Designing a minibinder against a Crocinitomicaceae thioesterase

The surface this binder covers, on a thioesterase from a Crocinitomicaceae bacterium, spans a helix, the exposed edge of a strand and the loops around them. The 64-residue minibinder meets it with two helices, a strand and loops of its own. All structures and effects on binding here are computed by a structure prediction model, not measured.

Target: MIRKVAAMVHNYVVRVRYGETDQMGRVHHAAYLHYLETARIEMLRDSGCSYARIEAEGFLLPVIDLSIQYKGAVLYDDIIEVETTLVKLERVRLSFDYRLLVDKSLVSCARVTLACVSKDTLRPSALPDFVVNAIRGHDDFGA

Starting binder: GPLKPAPPVSEVKGYPQIKKAFAQLEVDWRQNKVSDKEFAKRDKALFKRLLGPDAKIHATPEKF

Folding the sequences together gives this model.
């Protein structure tokens, strides 16, 4: 088995609620953003660098780029498995890839890039060390 | 220019109206009342209302 560079893969599960669907029972696009957002928030929490802590330390993570592709319909009461992978960790940016599955079938994929900004200036700032260390420590553990 | 964090998506001001607009746009598109080009334009605009005007959006919907 070829050992990949240990990419932190996180799984988040959500059941589609009625308010997330249109009159045809299909999930509307705004709900996809919510699924992506919650998935990355929980991934970072599990790594020890929650959004709440990042914000308390004086930093914010606005989204600066979204790529999303729809591969299949998602319906009311479906169970979505959101597989999240951190694919880019740079000085001021991080990027997440997402695979959304229903019944093991890919229904959507996405990439989100966030920029780290200072709360005080709202301008780009380096990701704090505790964020970088939490992410890389997770990768080191998987080696 | 200054960047702001995206609030939780469901807490964006006007989220209920944005949800309805996404849903109606998709229905209209699937019923051929809106062209693919116009759908892509409006879909991108709605994403920017949720993520902020500076977010770059690359959405590729497929009919199915």
């Amino acid at each position: 088995m070829i050992r990949k560079v240990a990419a932190m893969v996180h799984n988040y599960v959500v059941r589609v609620r009625y308010g997330e669907t249109d009159q045809m029972g299909r999930v509307h696009h705004a709900a996809y953003l919510h699924y992506l957002e919650t998935a990355r928030i929980e991934m970072l929490r599990d790594s020890g660098c929650s959004y709440a802590r990042i914000e308390a330390e004086g930093f914010l993570l606005p989204v600066i780029d979204l790529s999303i592709q729809y591969k299949g319909a998602v319906l009311y009461d479906d169970i979505i498995e959101v597989e999240t992978t951190l694919v880019k960790l740079e000085r001021v940016r991080l990027s997440f890839d997402y695979r959304l599955l229903v019944d093991k079938s890919l229904v959507s994929c996405a990439r989100v890039t966030l920029a780290c900004v200072s709360k005080d200036t709202l301008r780009p700032s380096a990701l704090p060390d505790f964020v970088v260390n939490a992410i890389r420590g997770h990768d080191d553990f998987g080696a | 220019g200054p960047l702001k964090p995206a609030p939780p998506v469901s807490e964006v001001k006007g989220y209920p109206q944005i949800k309805k607009a996404f849903a109606q746009l998709e229905v209209d598109w699937r019923q051929n009342k809106v062209s693919d080009k116009e759908f892509a334009k409006r879909d991108k605009a709605l994403f920017k209302r949720l993520l902020g005007p500076d977010a770059k959006i690359h959405a590729t919907p497929e009919k199915f």

Each round changes the best design so far and is compared with it. Mutations always name binder residues.

Q: Round 1. If Leu51Glu and His58Phe were the only differences from the starting design, would predicted binding stay the same?

A: No, it falls sharply. Binder Leu51, in the second helix, rests against the target's hydrophobic Leu33, Val63 and Leu66, while binder His58 pairs its strand backbone with target Leu66 and Ile68. The mutant cannot be placed reliably. Burying a charge among those greasy side chains is a plausible cause, but the mutations are not tested separately.

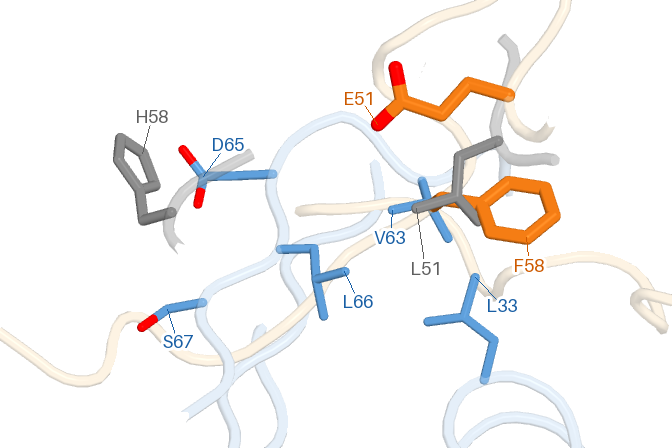
Leu51Glu and His58Phe, overlaid on the earlier pose near target Leu33, Val63, Leu66 and Ser67, with old side chains gray, new ones orange and target residues blue. These views use one predicted model apiece and draw its polar contacts as dashes; the text counts only contacts that most of the models share.

Q: Round 2. True or false: with Leu3Tyr, the binder is predicted to bind less well than the best design so far.

A: True, it binds less well in the model. This loop position keeps its backbone hydrogen bond to target Leu122 but loses contact with target Val117. A flat, polar ring probably fits there less snugly than leucine.

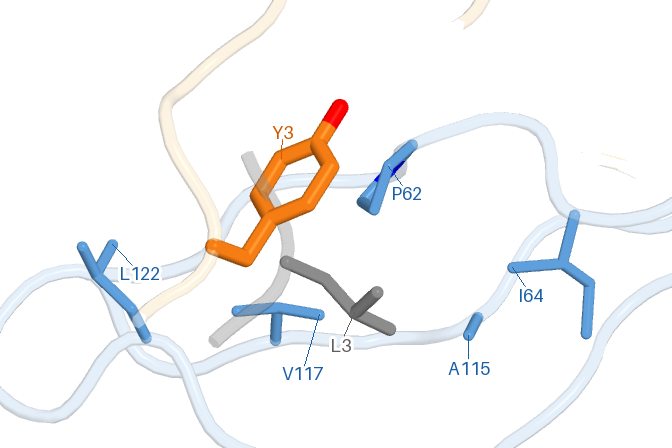
Leu3Tyr beside target Ile64, Val117 and Leu122.

Q: Round 3. If you try Lys4Tyr with Leu51Trp, what do you anticipate for binding?

A: A large predicted decline. Binder Lys4, in a loop, has no steady contact, whereas Leu51 sits against target Leu33, Val63 and Leu66. No dependable bound arrangement emerges. Tryptophan may be too bulky for that patch, though Lys4Tyr could contribute.

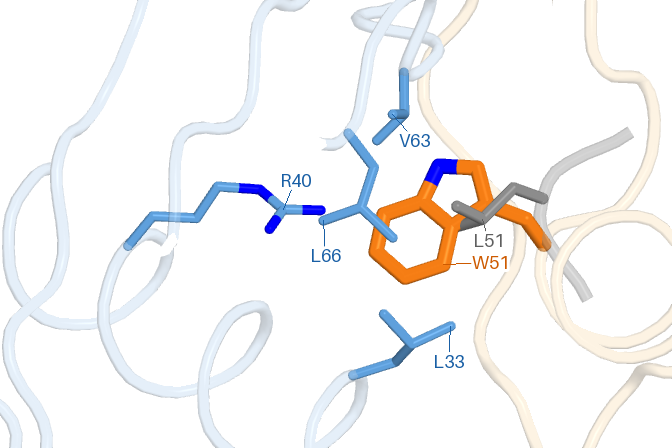
Leu51Trp, overlaid on the earlier pose near target Leu33, Val63 and Leu66.

Q: Round 4. If Asp43His were the only difference, would predicted binding stay the same?

A: No, it increases, and the mutation is carried forward. In the binder's second helix, aspartate hydrogen-bonds to target His29. Histidine keeps that bond and also leans against His29, which may explain the gain. Binder Gln24 gains a hydrogen bond to target Gln23 and binder Glu26 engages target His28 and His29, while binder Phe47 leaves His29.

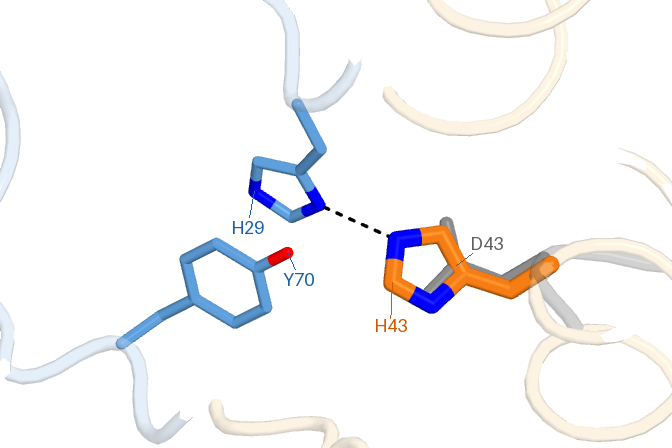
Asp43His beside target His29 and Tyr70.

Q: Round 5. True or false: with Ala55Phe, predicted binding falls short of the best design so far.

A: True, by a wide margin. This loop alanine only grazes target Val63 and Ile64, and with phenylalanine the model finds no convincing placement for the binder. The neighbors are hydrophobic, but there may be no room for a ring.

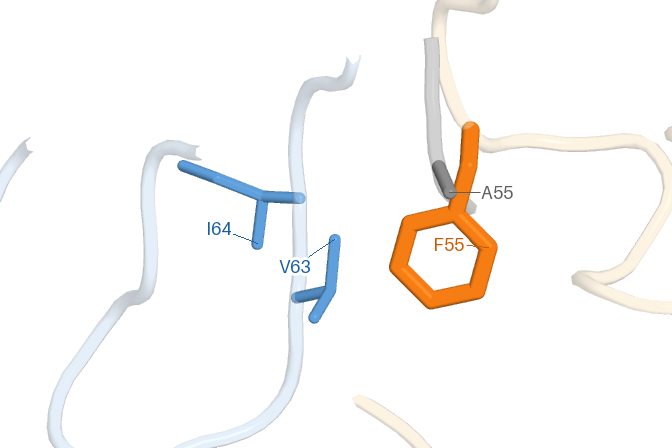
Ala55Phe beside target Val63 and Ile64.

Q: Round 6. What outcome do you anticipate from Ile57Ala?

A: A steep drop in predicted binding. Ile57 reaches from the binder's strand to target Leu66, and once it is shortened the binder's position becomes uncertain. This suggests that strand pairing needs hydrophobic side-chain support as well as backbone hydrogen bonds.

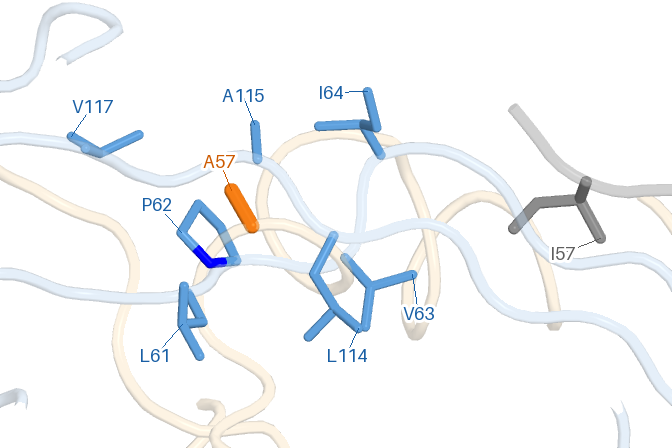
Ile57Ala, overlaid on the earlier pose with target Pro62, Val63 and Ile64.

Q: Round 7. With Leu50Phe as the only change, does predicted binding hold steady?

A: No, it decreases greatly. Leu50, in the binder's second helix, touches target Ala30 and Leu33, but phenylalanine keeps only Leu33. More distant contacts with target Gln23 and Leu122 also disappear, so the larger ring may shift the whole binder.

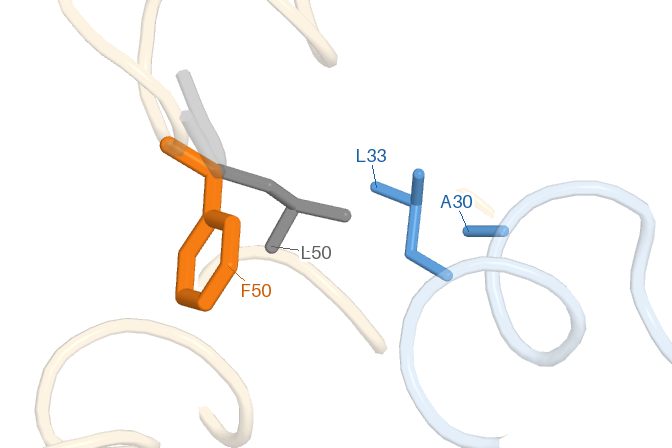
Leu50Phe beside target Ala30 and Leu33.

Q: Round 8. True or false: with Val9Arg and Phe22Trp, the binder is expected to hold the target less well.

A: True, predicted binding is far weaker. Binder Val9, in a loop, contacts target Leu33 and Glu37, while arginine turns to hydrogen-bond with target His34. Phe22, in the binder's first helix, covers target His29 and Ala30, while tryptophan retains only Ala30. That helix also loses contacts with target Asp22, Gln23 and His28. Crowding is plausible, but neither mutation can be singled out.

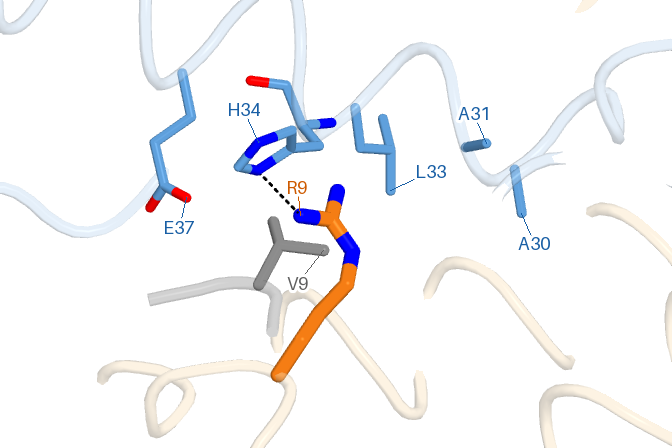
Val9Arg beside target Leu33, His34 and Glu37.

Q: Round 9. If you try Pro2Tyr with His58Leu, what do you expect?

A: A decline in predicted binding. In the binder's opening loop, tyrosine touches target Leu122 as proline does. In the strand, leucine preserves the backbone pairing but gives up histidine's contact with target Ser67. That polar neighbor may suit histidine better, although either mutation could be responsible.

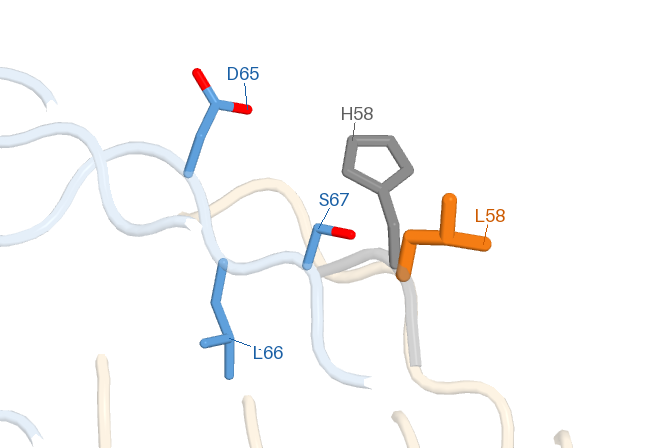
His58Leu beside target Asp65, Leu66 and Ser67.

Q: Round 10. If Phe64Leu were the only difference, would predicted binding stay the same?

A: Yes, roughly, and the mutation is not kept. The binder's terminal phenylalanine lies along target Tyr70, Lys71, Gly72 and Ala73. Leucine loses those contacts but keeps the backbone hydrogen bond to target Arg26, suggesting that the ring adds little.

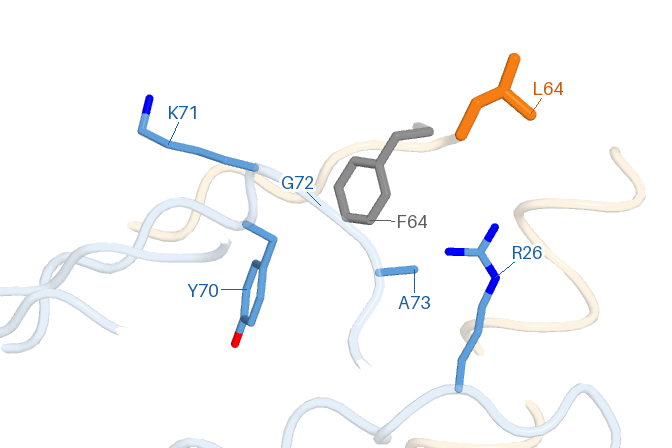
Phe64Leu beside target Arg26 and Tyr70 through Ala73.

Q: Round 11. True or false: Pro2Lys leaves predicted binding weaker than in the best design so far.

A: False, the prediction improves, and Pro2Lys joins Asp43His. Like proline, lysine rests on target Leu122, while hydrogen bonds to target Gln23 and His29 and a contact with target Asp65 drop away elsewhere. These contacts do not explain the gain.

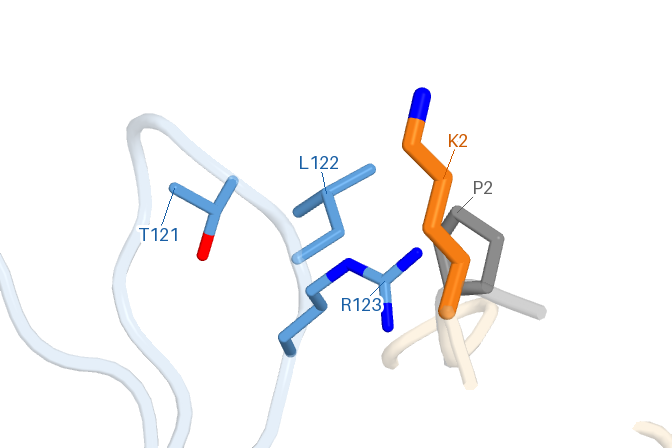
Pro2Lys beside target Thr121, Leu122 and Arg123.

Q: Round 12. What do you anticipate for binding with Glu26Phe?

A: A large predicted decline. Glu26, in the binder's first helix, lies near the like charge of target Asp22, but it also nestles against target His28 and His29 and hydrogen-bonds to the His29 backbone. Phenylalanine cannot make that bond and merely brushes target Arg26. The polar fit apparently outweighs any repulsion.

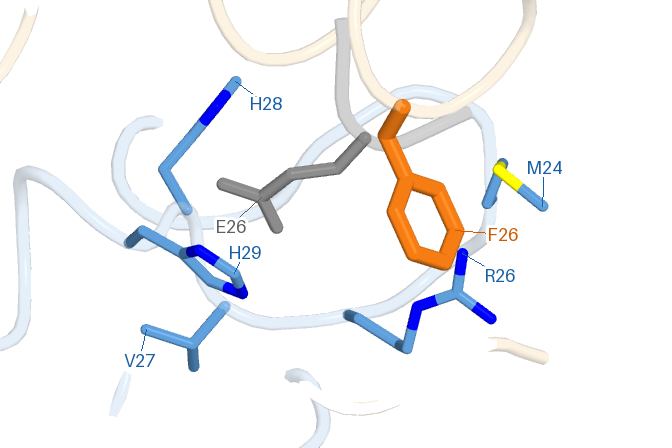
Glu26Phe beside target Arg26, His28 and His29.

Q: Round 13. If only Lys56Leu changes, is predicted binding unchanged?

A: No, it falls a long way. This strand position keeps its backbone hydrogen bonds to target Ile64 and Leu66, and leucine adds contact with target Asp65. The contacts alone do not account for the loss, though an acidic neighbor may favor lysine's positive charge over a greasy side chain.

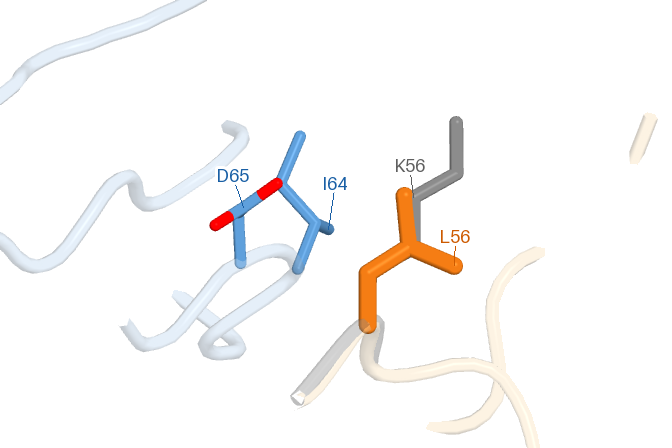
Lys56Leu beside target Ile64 and Asp65.

Q: Round 14. True or false: with Val9Arg alone, the binder is predicted to bind less well.

A: True, modelled binding weakens. Arginine keeps valine's contacts with target Leu33 and Glu37, and adds hydrogen bonds to target His34 and the Leu33 backbone, plus a salt bridge with Glu37. However, the bond from the binder's backbone to Glu37 is gone. That loss, or the cost of ordering a long side chain, may outweigh the additions.

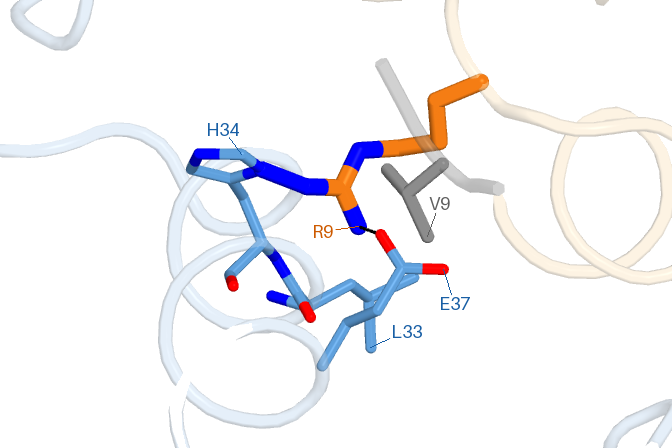
Val9Arg beside target Leu33, His34 and Glu37.

Q: Round 15. If you try Leu51Val, what outcome do you expect?

A: Much weaker predicted binding. Leucine spans target Leu33, Val63 and Leu66, whereas the shorter valine reaches only Val63. Valine is also less suited to a helix. Hydrophobic character alone seems insufficient here, and a need for leucine's shape would also fit the glutamate and tryptophan rounds.

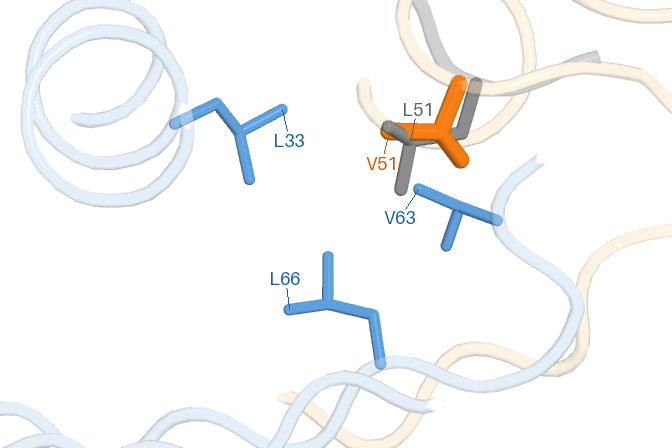
Leu51Val beside target Leu33, Val63 and Leu66.

Q: Round 16. If Pro8Leu and Lys19Ala were the only differences, would predicted binding stay the same?

A: No, it increases, and both are carried forward. The loop proline scarcely meets target Glu37, while leucine settles against target Glu37 and Tyr51. In the first helix, alanine largely gives up lysine's contact with target His28. Binder Ser10 gains hydrogen bonds to Glu37, and binder Tyr15 reaches target Ala30. A better-seated loop may be the reason, but the credit cannot be divided.

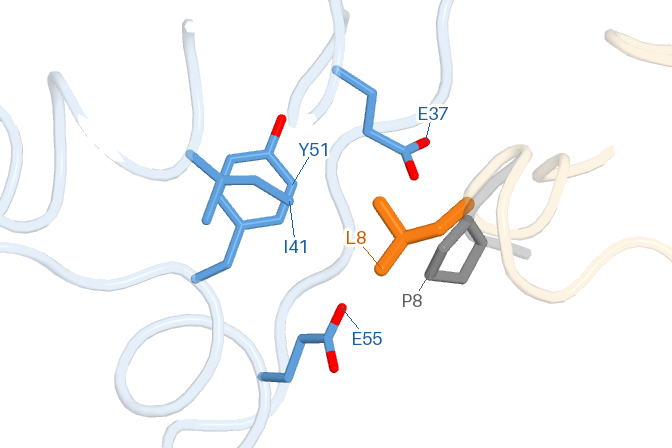
Pro8Leu beside target Glu37, Ile41 and Tyr51.

Q: Round 17. True or false: with Ala59Trp, predicted binding no longer matches the best design so far.

A: False, it is about the same, and alanine stays. In the binder's strand, alanine hardly reaches target Ile68, while tryptophan lies against target Ile68 and Tyr70. Binder Thr60, however, loses its backbone bond to Ile68 and its contact with target Gln69, so gains and losses may cancel.

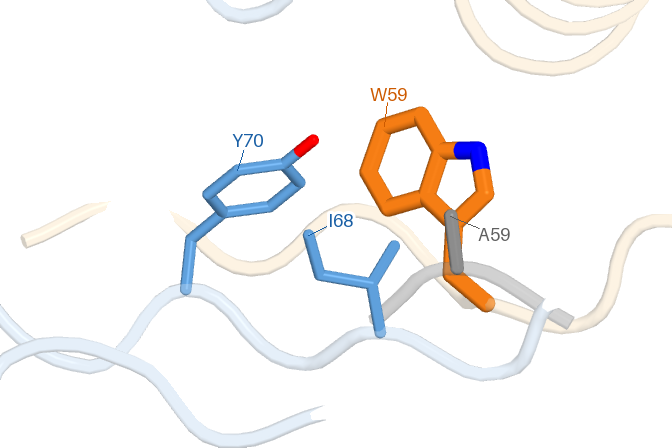
Ala59Trp beside target Ile68 and Tyr70.

Q: Round 18. What do you anticipate from Val9Tyr?

A: A decline in predicted binding. Tyrosine keeps the contact with target Leu33 and the backbone bond to target Glu37, but leans on Glu37 in place of target His34. Binder Ser10 loses its hydrogen bonds to Glu37. As with arginine, a larger side chain seems to disturb this loop.

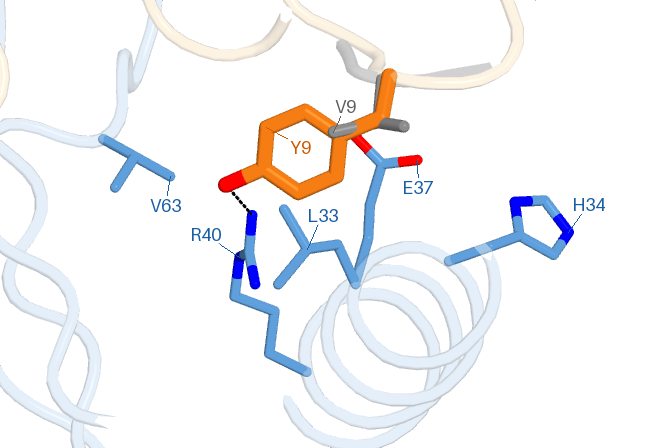
Val9Tyr beside target Leu33, His34 and Glu37.

The best design overall comes from round 16. It carries Pro2Lys, Pro8Leu, Lys19Ala and Asp43His, has a confidently modelled interface, and is predicted to bind far better than the start.

Final binder: GKLKPAPLVSEVKGYPQIAKAFAQLEVDWRQNKVSDKEFAKRHKALFKRLLGPDAKIHATPEKF

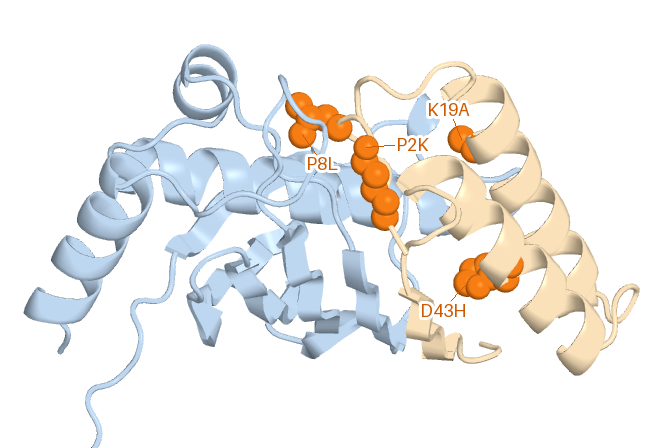
The whole final complex, with the target pale blue, the binder pale orange and side chains that differ from the start as orange spheres.

For this target, the predictions favor closely fitted aliphatic side chains over its Ala30, Leu33, Val63 and Leu66: leucine at binder positions 50 and 51, and isoleucine at 57. Beside these, they favor a small residue at 55 and a strand paired with the target's exposed edge, with lysine at 56. Around target His28 and His29, they favor side chains that both touch and hydrogen-bond, as binder Glu26 and His43 do.

In the binder's opening loop, the predictions favor Lys2, Leu3 and a compact Val9, with Ser10 free to bond to target Glu37. Binder Leu8 and Ala19 are supported only as a pair. The predictions argue against aromatic replacements at binder positions 3, 9, 26, 50 and 55, and against shortening 51 or 57, while rings at 59 and 64 make little difference. They also warn against adding side-chain contacts at the expense of existing backbone hydrogen bonds.